Target, a polymerase beta nucleotidyltransferase domain-containing protein from Flavobacterium: MLSKSQLHIIIETLKPYHPKKIGLFGSVARNEENIESDIDILFSLHKPIGLFTLSKIHFELEEKLHRKVDLISENGLNKFIKEKVLKEVRYFYEN

Starting binder, a nanobody (both chains are numbered sequentially): QVQLVESGGGLVQAGGSLRLSCAASGFTVSSYLMAWYRQAPGKEREWVAAIDGDDGSTRYADSVKGRFTISRDNAKNTVYLQMNSLKPEDTAVYYCNVRLFSNGYSRGGYWGQGTQVTVSA

Backbone model:
């Protein structure tokens, strides 16, 4: 699991865009991560954002966390992985 | 395999111009959002410009608006940054970047090696 300061970075970076839920999935959510593991973030927002804004959020997260980030909206989950992701996701923010 | 190779950097006097190129392989530049970033010594890497893969729309950081133009050549699978009216504060290593947002899943960003731009007073 990530540290409290790492979770705070994710929350504060997304907060201007009015997130509904933010969660972790993949190896970090399963506590199987190592220092080189990607951080898999699942999120949903109260209103949509464009690709340019999403790209800037993604860059900011990687720079602040110093790790690769996979940033995925709940609407972006494909049918074949959706059940697995939602089963293992650990939400740390909900509004 | 995704690869980005920047070129075209160099030393130029203030007020001058340079054109940077980013040759891409392993993906089609017109399918994804492509961006330029820069990092000056002792500073954090910052976003400069982006071009949308689909409709070709462009966006710029306030510090470069009206001076820099991002463009692409789909036949050459290459993205460009035309830099005009250069200032000493534009001195930095310039990086090309792509994030492969597709199929409901995105991976971390891919970066080139960077190309140095130095603007003398």
């Amino acid at each position: 699991m990530l540290s409290k300061s790492q979770l705070h970075i994710i929350i504060e970076t997304l907060k201007p865009y009015h997130p509904k839920k933010i969660g972790l999935f993949g190896s970090v959510a399963r506590n199987e991560e190592n220092i080189e593991s990607d951080i898999d973030i699942l999120f949903s927002l109260h209103k949509p954002i464009g690709l340019f804004t999403l790209s800037k959020i993604h860059f900011e997260l990687e720079e602040k966390l110093h790790r690769k980030v996979d940033l995925i909206s709940e609407n972006g989950l494909n049918k074949f992985i959706k059940e697995k992701v939602l089963k293992e996701v650990r939400y740390f923010y909900e509004n | 395999q995704v690869q980005l190779v920047e070129s075209g950097g160099g030393l130029v006097q203030a007020g001058g111009s340079l054109r940077l190129s980013c040759a891409a392989s392993g993906f089609t530049v017109s399918s994804y959002l492509m961006a330029w970033y820069r990092q000056a010594p002792g500073k954090e890497r910052e976003w400069v410009a982006a071009i949308d893969g689909d409709d070709g729309s462009t966006r710029y950081a306030d510090s470069v608006k009206g001076r820099f133009t991002i463009s692409r050549d789909n036949a050459k699978n290459t993205v460009y940054l035309q830099m005009n009216s250069l200032k000493p504060e534009d001195t930095a290593v310039y990086y090309c970047n792509v994030r492969l947002f597709s199929n409901g899943y995105s991976r971390g960003g891919y970066w080139g090696q960077g190309t140095q731009v130095t603007v003398s007073a």

Every structure and every outcome below comes from computation; nothing here has been measured in a laboratory.

## Trial 1: positions 51, 59 and 104

The first mutant carries three substitutions: I to L at position 51 and R to W at position 59, both in CDR2, and G to H at position 104 in CDR3. The model does not place the starting binder on the target with any confidence, so the old contacts of these residues are unknown.

Honestly, this mutant looks like a step backward in the predictions, and the starting binder stays the working design. The new side chains have no reliable placement either, so contacts cannot explain the result. On chemistry alone, the changes are uneven: I to L is mild, R to W trades a charge for a large ring, and G to H adds a side chain where there was none.

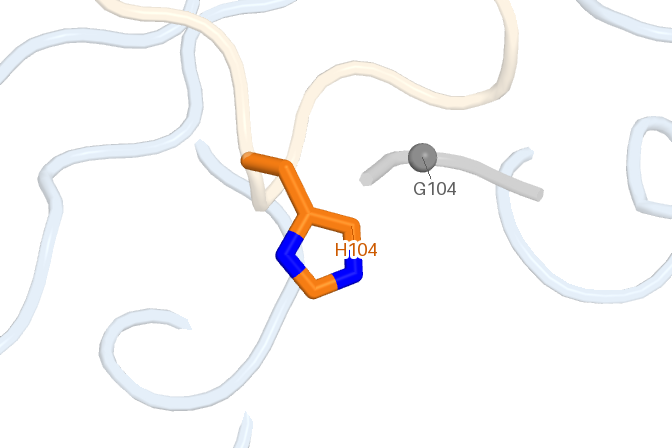
Close-up of G104H, with the old side chain in gray and the new one in orange; target residues would be blue, but none is close enough to be drawn. In every panel, a dashed line is a polar contact in that particular model; some don't hold up in repeat predictions, and the text doesn't count them.

## Trial 2: positions 52, 103 and 107

Starting again from the original binder, this mutant has D to Y at position 52 in CDR2, plus N to K at position 103 and R to N at position 107 in CDR3. The old contacts are again unresolved.

Within the binder, the combined change is predicted to decrease affinity for the target, so the working design is unchanged. The new residues are not placed confidently, and no contact accounts for the drop. Note only that charge is altered at all three sites: a negative one goes at 52, a positive one arrives at 103, and another positive one goes at 107.

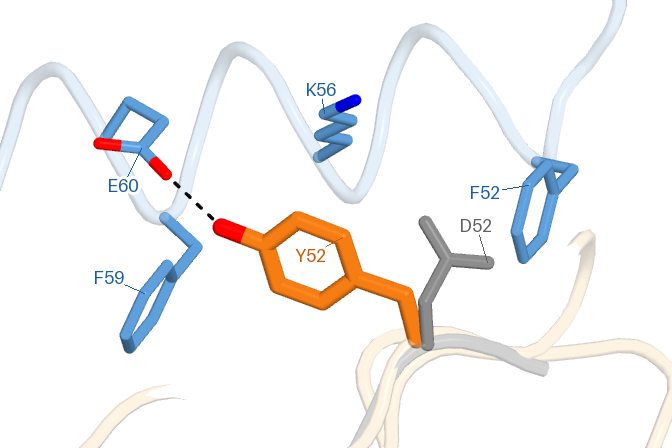
Close-up of D52Y, with target residues F52, K56, F59 and E60.

## Trial 3: positions 50, 59 and 105

Here the substitutions are A to P at position 50 and R to M at position 59 in CDR2, and Y to L at position 105 in CDR3. What the old residues touch is still unknown.

The binder with these three substitutions is predicted to underperform the working design, which therefore stays as it was. Once more there is no dependable pose to read. Y to L removes an aromatic ring and A to P stiffens the backbone, but the trial cannot say which change matters.

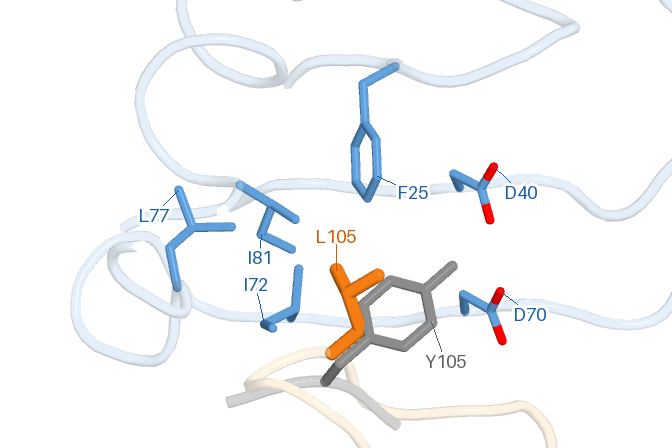
Close-up of Y105L, with target residues F25, D40, D70, I72, L77 and I81.

## Trial 4: positions 52, 105 and 106

This mutant combines D to N at position 52 in CDR2 with Y to F at position 105 and S to F at position 106 in CDR3. The old contacts remain unresolved.

Predicted effect of the entry: favorable for binding. All three substitutions carry forward into a new working design, and its contacts can now be read. N52 packs against target F52. F105 sits against target F25, I72 and I81. F106 covers target L51, L54, S55 and H58, and its backbone hydrogen-bonds with the backbone of L71. The likely reason is that two nonpolar rings suit a largely greasy surface, though the three changes are not separated.

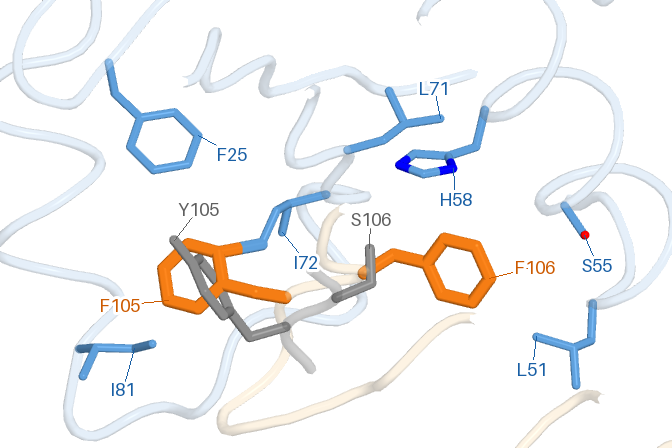
Close-up of S106F and Y105F, with target residues F25, L51, S55, H58, L71, I72 and I81.

## Trial 5: positions 33, 105 and 106

Now L becomes K at position 33 in CDR1, F becomes S at position 105 and F becomes I at position 106. In the working design, L33 packs on target L51, F52 and S55, while F105 and F106 make the contacts just described.

This variant should bind the target far less tightly than the working design, by prediction, and it is set aside. None of the three new residues has a confident placement. A plausible reason is that a charged lysine and a small polar serine replace nonpolar side chains at a greasy surface; the share of F106I is unclear.

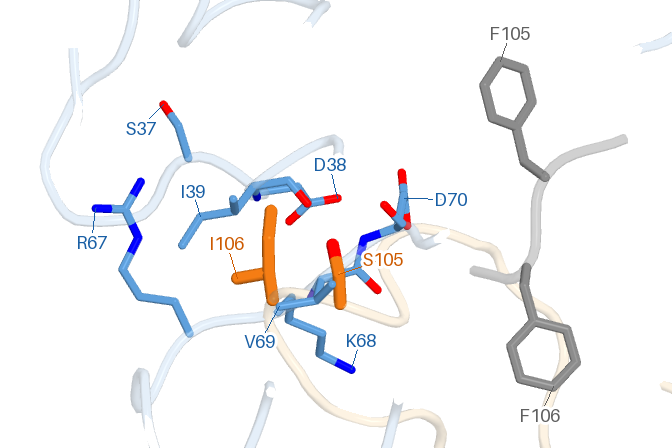
Close-up of F106I and F105S, with target residues S37, D38, I39, R67, K68, V69 and D70.

## Trial 6: positions 33, 99 and 103

The substitutions are L to I at position 33, and R to Y at position 99 and N to Q at position 103, both in CDR3. Before the change, L33 packs on target L51, F52 and S55. R99 lies against target S55, H58 and F59 and hydrogen-bonds to H58. N103 only grazes N78 and I81.

Honestly, this mutant looks like a large step backward in the predictions, and the working design stands. The confident pose is gone, so the contacts do not show which substitution is to blame. L to I is a subtle change of shape, which makes the size of the loss hard to explain.

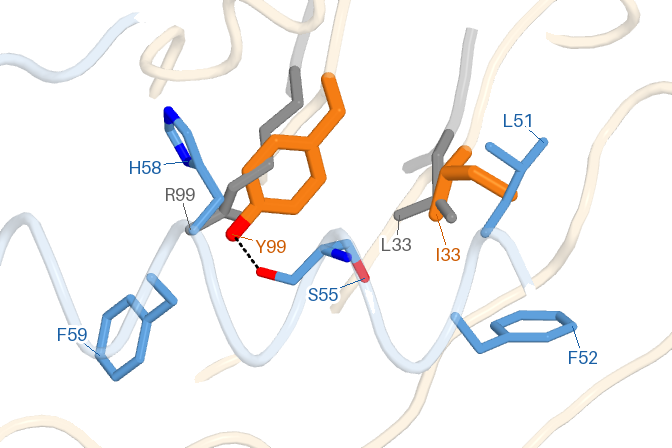
Close-up of R99Y and L33I, with target residues L51, F52, S55, H58 and F59.

## Trial 7: positions 99, 103 and 106

This mutant has R to W at position 99, N to Q at position 103 and F to Q at position 106. The old R99 and F106 both contact target S55 and H58; F106 also covers L51 and L54 and pairs with L71 through the backbone. N103 has only its marginal touch.

Within the binder, these changes are predicted to decrease affinity greatly, and the working design is kept. No new contact is reliable. Putting polar glutamine where a phenylalanine met leucines is a likely contributor, but W99 and Q103 came with it.

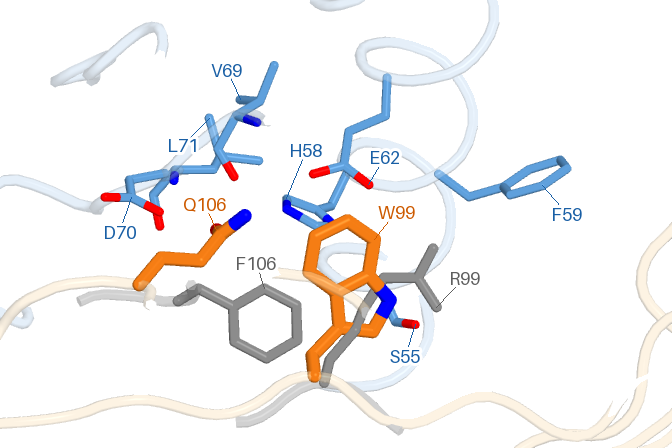
Close-up of F106Q and R99W, with target residues S55, H58, F59, E62, V69, D70 and L71.

## Trial 8: positions 58, 105 and 106

Here T becomes G at position 58 in CDR2, F becomes I at position 105 and F becomes Y at position 106. T58 just brushes target F52. F105 packs on F25, I72 and I81, and F106 on L51, L54, S55 and H58.

The binder with these substitutions is predicted to roughly match the working design, which is retained. G58 has no steady contact. I105 now lies against target D70 and I72. Y106 packs on L51, L54 and L71 and keeps its backbone bond with L71. Perhaps the contacts survive because both CDR3 replacements stay bulky and mostly nonpolar.

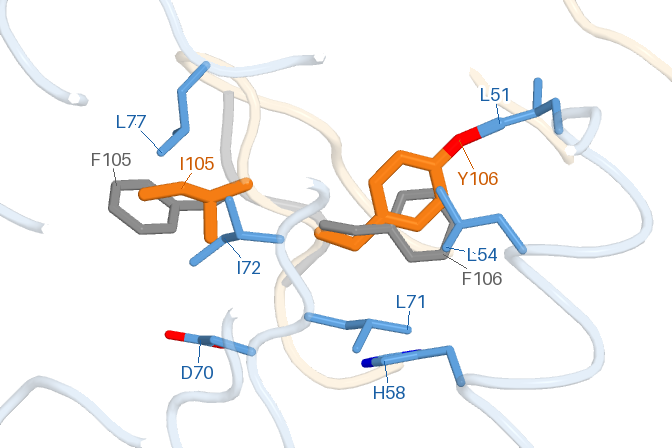
Close-up of F106Y and F105I, with target residues L51, L54, H58, D70, L71, I72 and L77.

## Trial 9: positions 52, 99 and 104

The substitutions are N to M at position 52, R to I at position 99 and G to I at position 104. N52 packs on target F52, R99 holds S55, H58 and F59, and G104 lightly meets I72 and G76.

Predicted effect of the entry: strongly unfavorable for binding. The working design does not change, and the mutant's pose is not trustworthy. One possible reason is that isoleucine at 99 offers neither a charge nor a ring beside target H58, but the other two changes may matter as much.

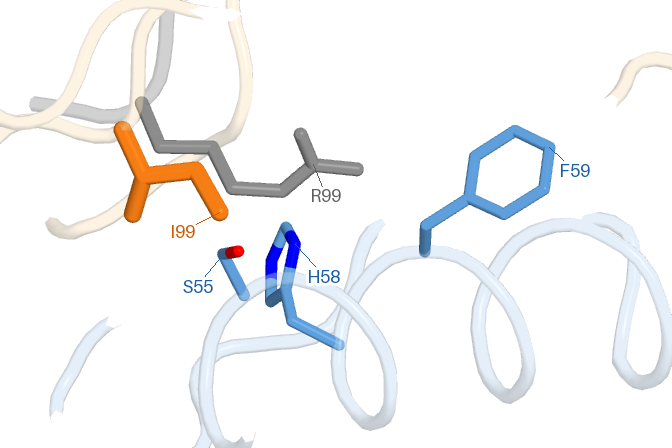
Close-up of R99I, with target residues S55, H58 and F59.

## Trial 10: positions 58, 99 and 105

This mutant has T to H at position 58, R to H at position 99 and F to S at position 105. The old T58 barely meets target F52, R99 packs on S55, H58 and F59, and F105 fills in against F25, I72 and I81.

The variant should bind the target less tightly than the working design, according to the model, and is not kept. None of the new residues is placed with confidence. Serine is probably too small and polar to replace phenylalanine beside those nonpolar target residues.

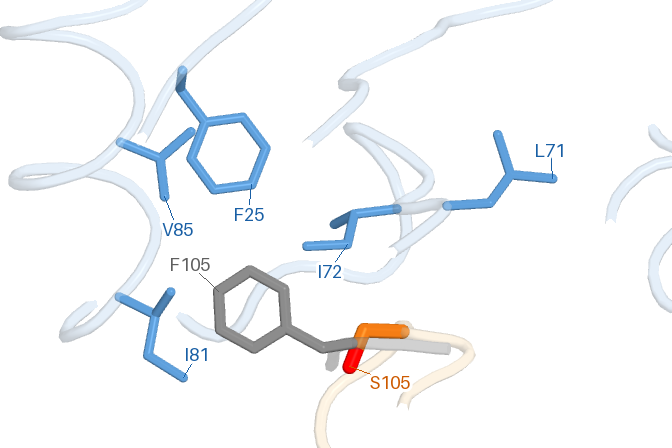
Close-up of F105S, with target residues F25, L71, I72, I81 and V85.

## Trial 11: positions 33, 52 and 57

Here L becomes N at position 33, N becomes D at position 52 and S becomes I at position 57 in CDR2. L33 packs on target L51, F52 and S55; N52 packs on F52, which S57 merely skims.

Honestly, this mutant looks like a big predicted step backward, and the working design holds. Its contacts cannot be read. A polar residue at 33 and a negative charge at 52 both sit poorly with greasy L51 and F52, which may be the reason.

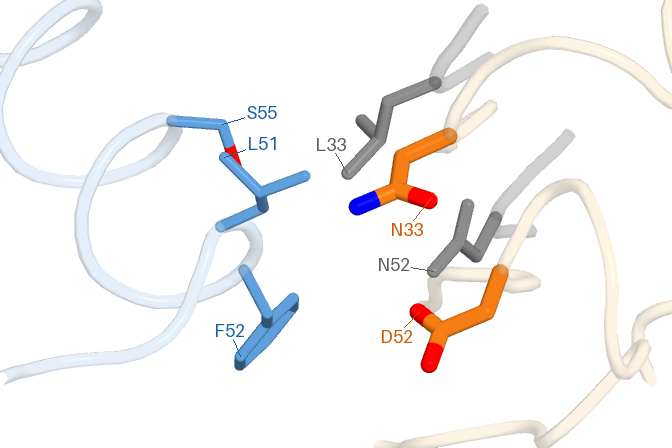
Close-up of L33N and N52D, with target residues L51, F52 and S55.

## Trial 12: positions 29, 51 and 99

The substitutions are V to S at position 29 in CDR1, I to M at position 51 and R to Y at position 99. V29 has no steady contact, I51 lightly touches target F52, and R99 packs on S55, H58 and F59 with a hydrogen bond to H58.

Within the binder, this combination is predicted to increase affinity for the target, so all three substitutions join the working design. Y99 keeps S55 and H58 but gives up F59 and the hydrogen bond. Elsewhere, F101 now packs on target L51, the backbone of G108 hydrogen-bonds to K68, and L33 loses S55. The gain may reflect this resettling of CDR3. Y99 also appeared in the failed mutant of trial 6, so its neighbors matter.

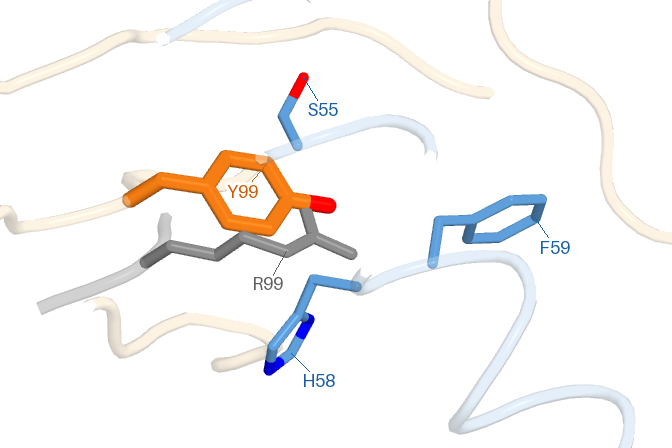
Close-up of R99Y, with target residues S55, H58 and F59.

## Trial 13: positions 33, 57 and 107

Now L becomes V at position 33, S becomes A at position 57 and R becomes Y at position 107 in CDR3. L33 packs on target L51 and F52, S57 grazes F52, and R107 forms a salt bridge with D70.

The binder with these substitutions is predicted to underperform the working design, which remains in place. V33 keeps both of its contacts and A57 packs on F52, but Y107 touches nothing steadily. Losing the charge pair with D70 is the likeliest reason.

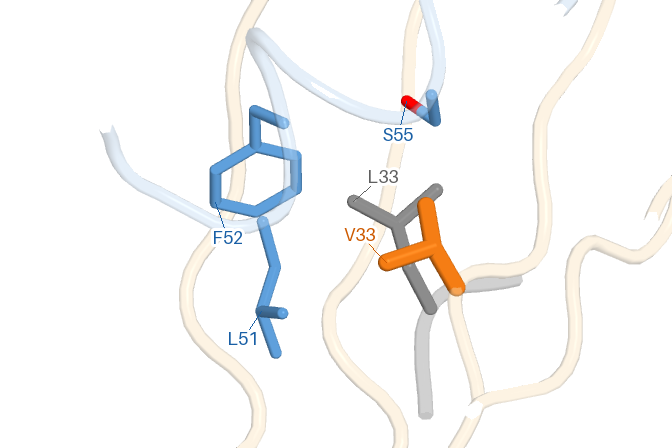
Close-up of L33V, with target residues L51, F52 and S55.

## Trial 14: positions 59, 99 and 106

This mutant has R to N at position 59, Y to K at position 99 and F to Y at position 106. R59 packs on target F52, Y99 on S55 and H58, and F106 on L51, L54, S55, H58 and L71.

Predicted effect of the entry: very unfavorable for binding, so the working design is unchanged. Yet the local contacts largely persist, and Y106 even adds a hydrogen bond to S55. The losses lie elsewhere: G104 drops its backbone bond with S73, and F105 leaves L77. These shifts may contribute, but they hardly explain so large a fall.

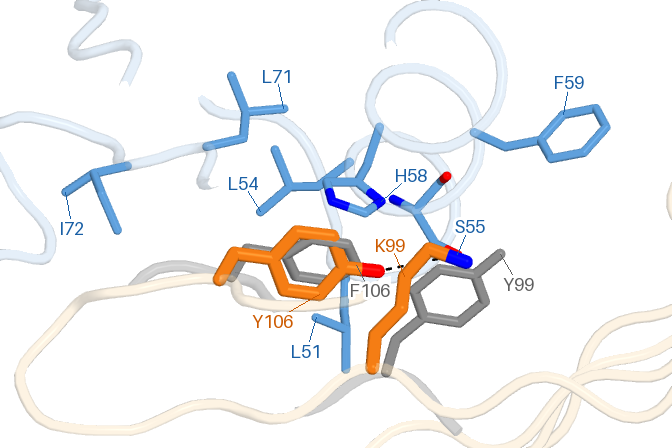
Close-up of F106Y and Y99K, with target residues L51, L54, S55, H58, F59, L71 and I72.

## Trial 15: positions 31, 100 and 101

The substitutions are S to N at position 31 in CDR1, and L to I at position 100 and F to Y at position 101 in CDR3. S31 and L100 have no steady contact, while F101 packs on target L51.

The variant should bind the target more tightly than the working design, by prediction, and all three substitutions carry forward. N31 now just reaches L51, I100 still touches nothing steadily, and Y101 keeps its packing on L51. These contacts barely change, so they do not really explain the gain.

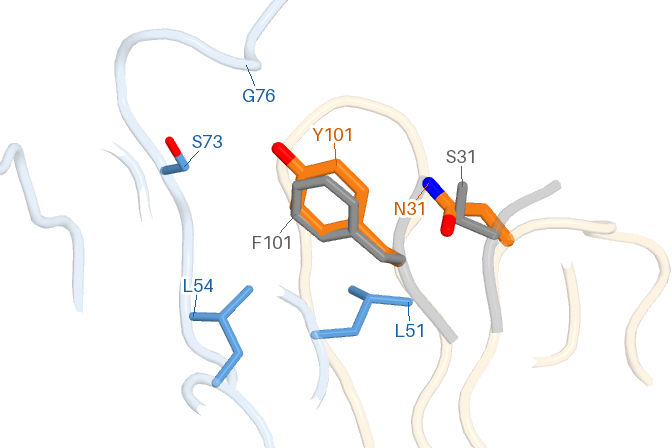
Close-up of F101Y and S31N, with target residues L51, L54, S73 and G76.

## Trial 16: positions 33, 99 and 106

Here L becomes F at position 33, Y becomes W at position 99 and F becomes I at position 106. L33 packs on target L51 and F52, Y99 on S55 and H58, and F106 on its broad patch around L51, L54 and L71.

Honestly, this mutant looks like a large step backward in the predictions, and it is not adopted. No confident contacts remain. All three newcomers are nonpolar, so greasiness alone is apparently not enough; size and shape probably count too.

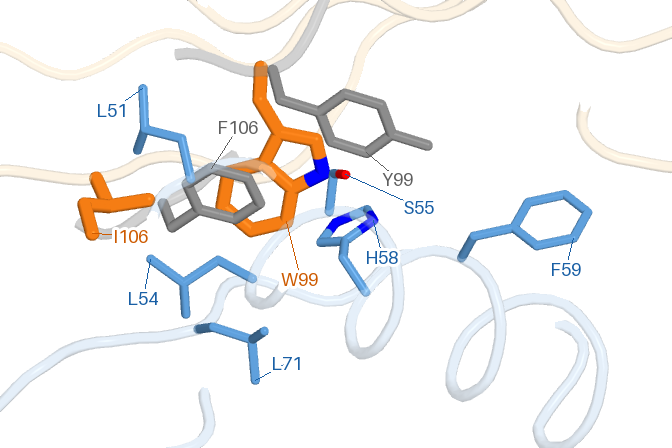
Close-up of F106I and Y99W, with target residues L51, L54, S55, H58, F59 and L71.

## Where the design ends up

The overall best is the working design from trial 15, which also carries the substitutions of trials 4 and 12. It is predicted to bind far better than the starting binder, with moderate confidence in its interface.

Final binder: QVQLVESGGGLVQAGGSLRLSCAASGFTSSNYLMAWYRQAPGKEREWVAAMNGDDGSTRYADSVKGRFTISRDNAKNTVYLQMNSLKPEDTAVYYCNVYIYSNGFFRGGYWGQGTQVTVSA

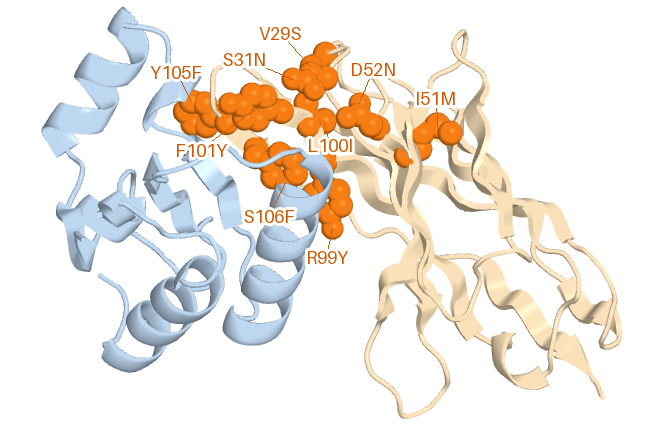
The whole final complex, with the target in pale blue, the binder in pale orange and the side chains that differ from the start as orange spheres.

## What this target wants from a binder

The predictions favor a nonpolar core in CDR3. Position 106 wants a large aromatic: F serves best here, Y is tolerated in one mutant, and the mutants with I or Q all fail, though always alongside other changes. Position 105 wants a bulky nonpolar side chain against target F25, I72, L77 and I81. F fits, I may do, and S appears only in losing mutants.

Position 33 favors L against target L51 and F52. V keeps those contacts, while K, N, I and F all appear in failed combinations. At position 52, N packs on target F52, and no mutant with D, Y or M there improves on it. At position 99, Y beside target S55 and H58 belongs to the best design; R also works, but W, I, H and K have no success.

Position 107 should stay R, whose positive charge pairs with target D70. The backbones of G104, G108 and G109 add hydrogen bonds to the target's S73, G76 and K68, a reason to be wary of bulk at 104. Framework residues Y37, R45 and W111 support the edge at target F59.

What to avoid, then, is polar or charged side chains facing the leucines and F52, and loss of the positive charge at 107. Because the substitutions always came in threes, these are leanings to test one at a time, not settled rules.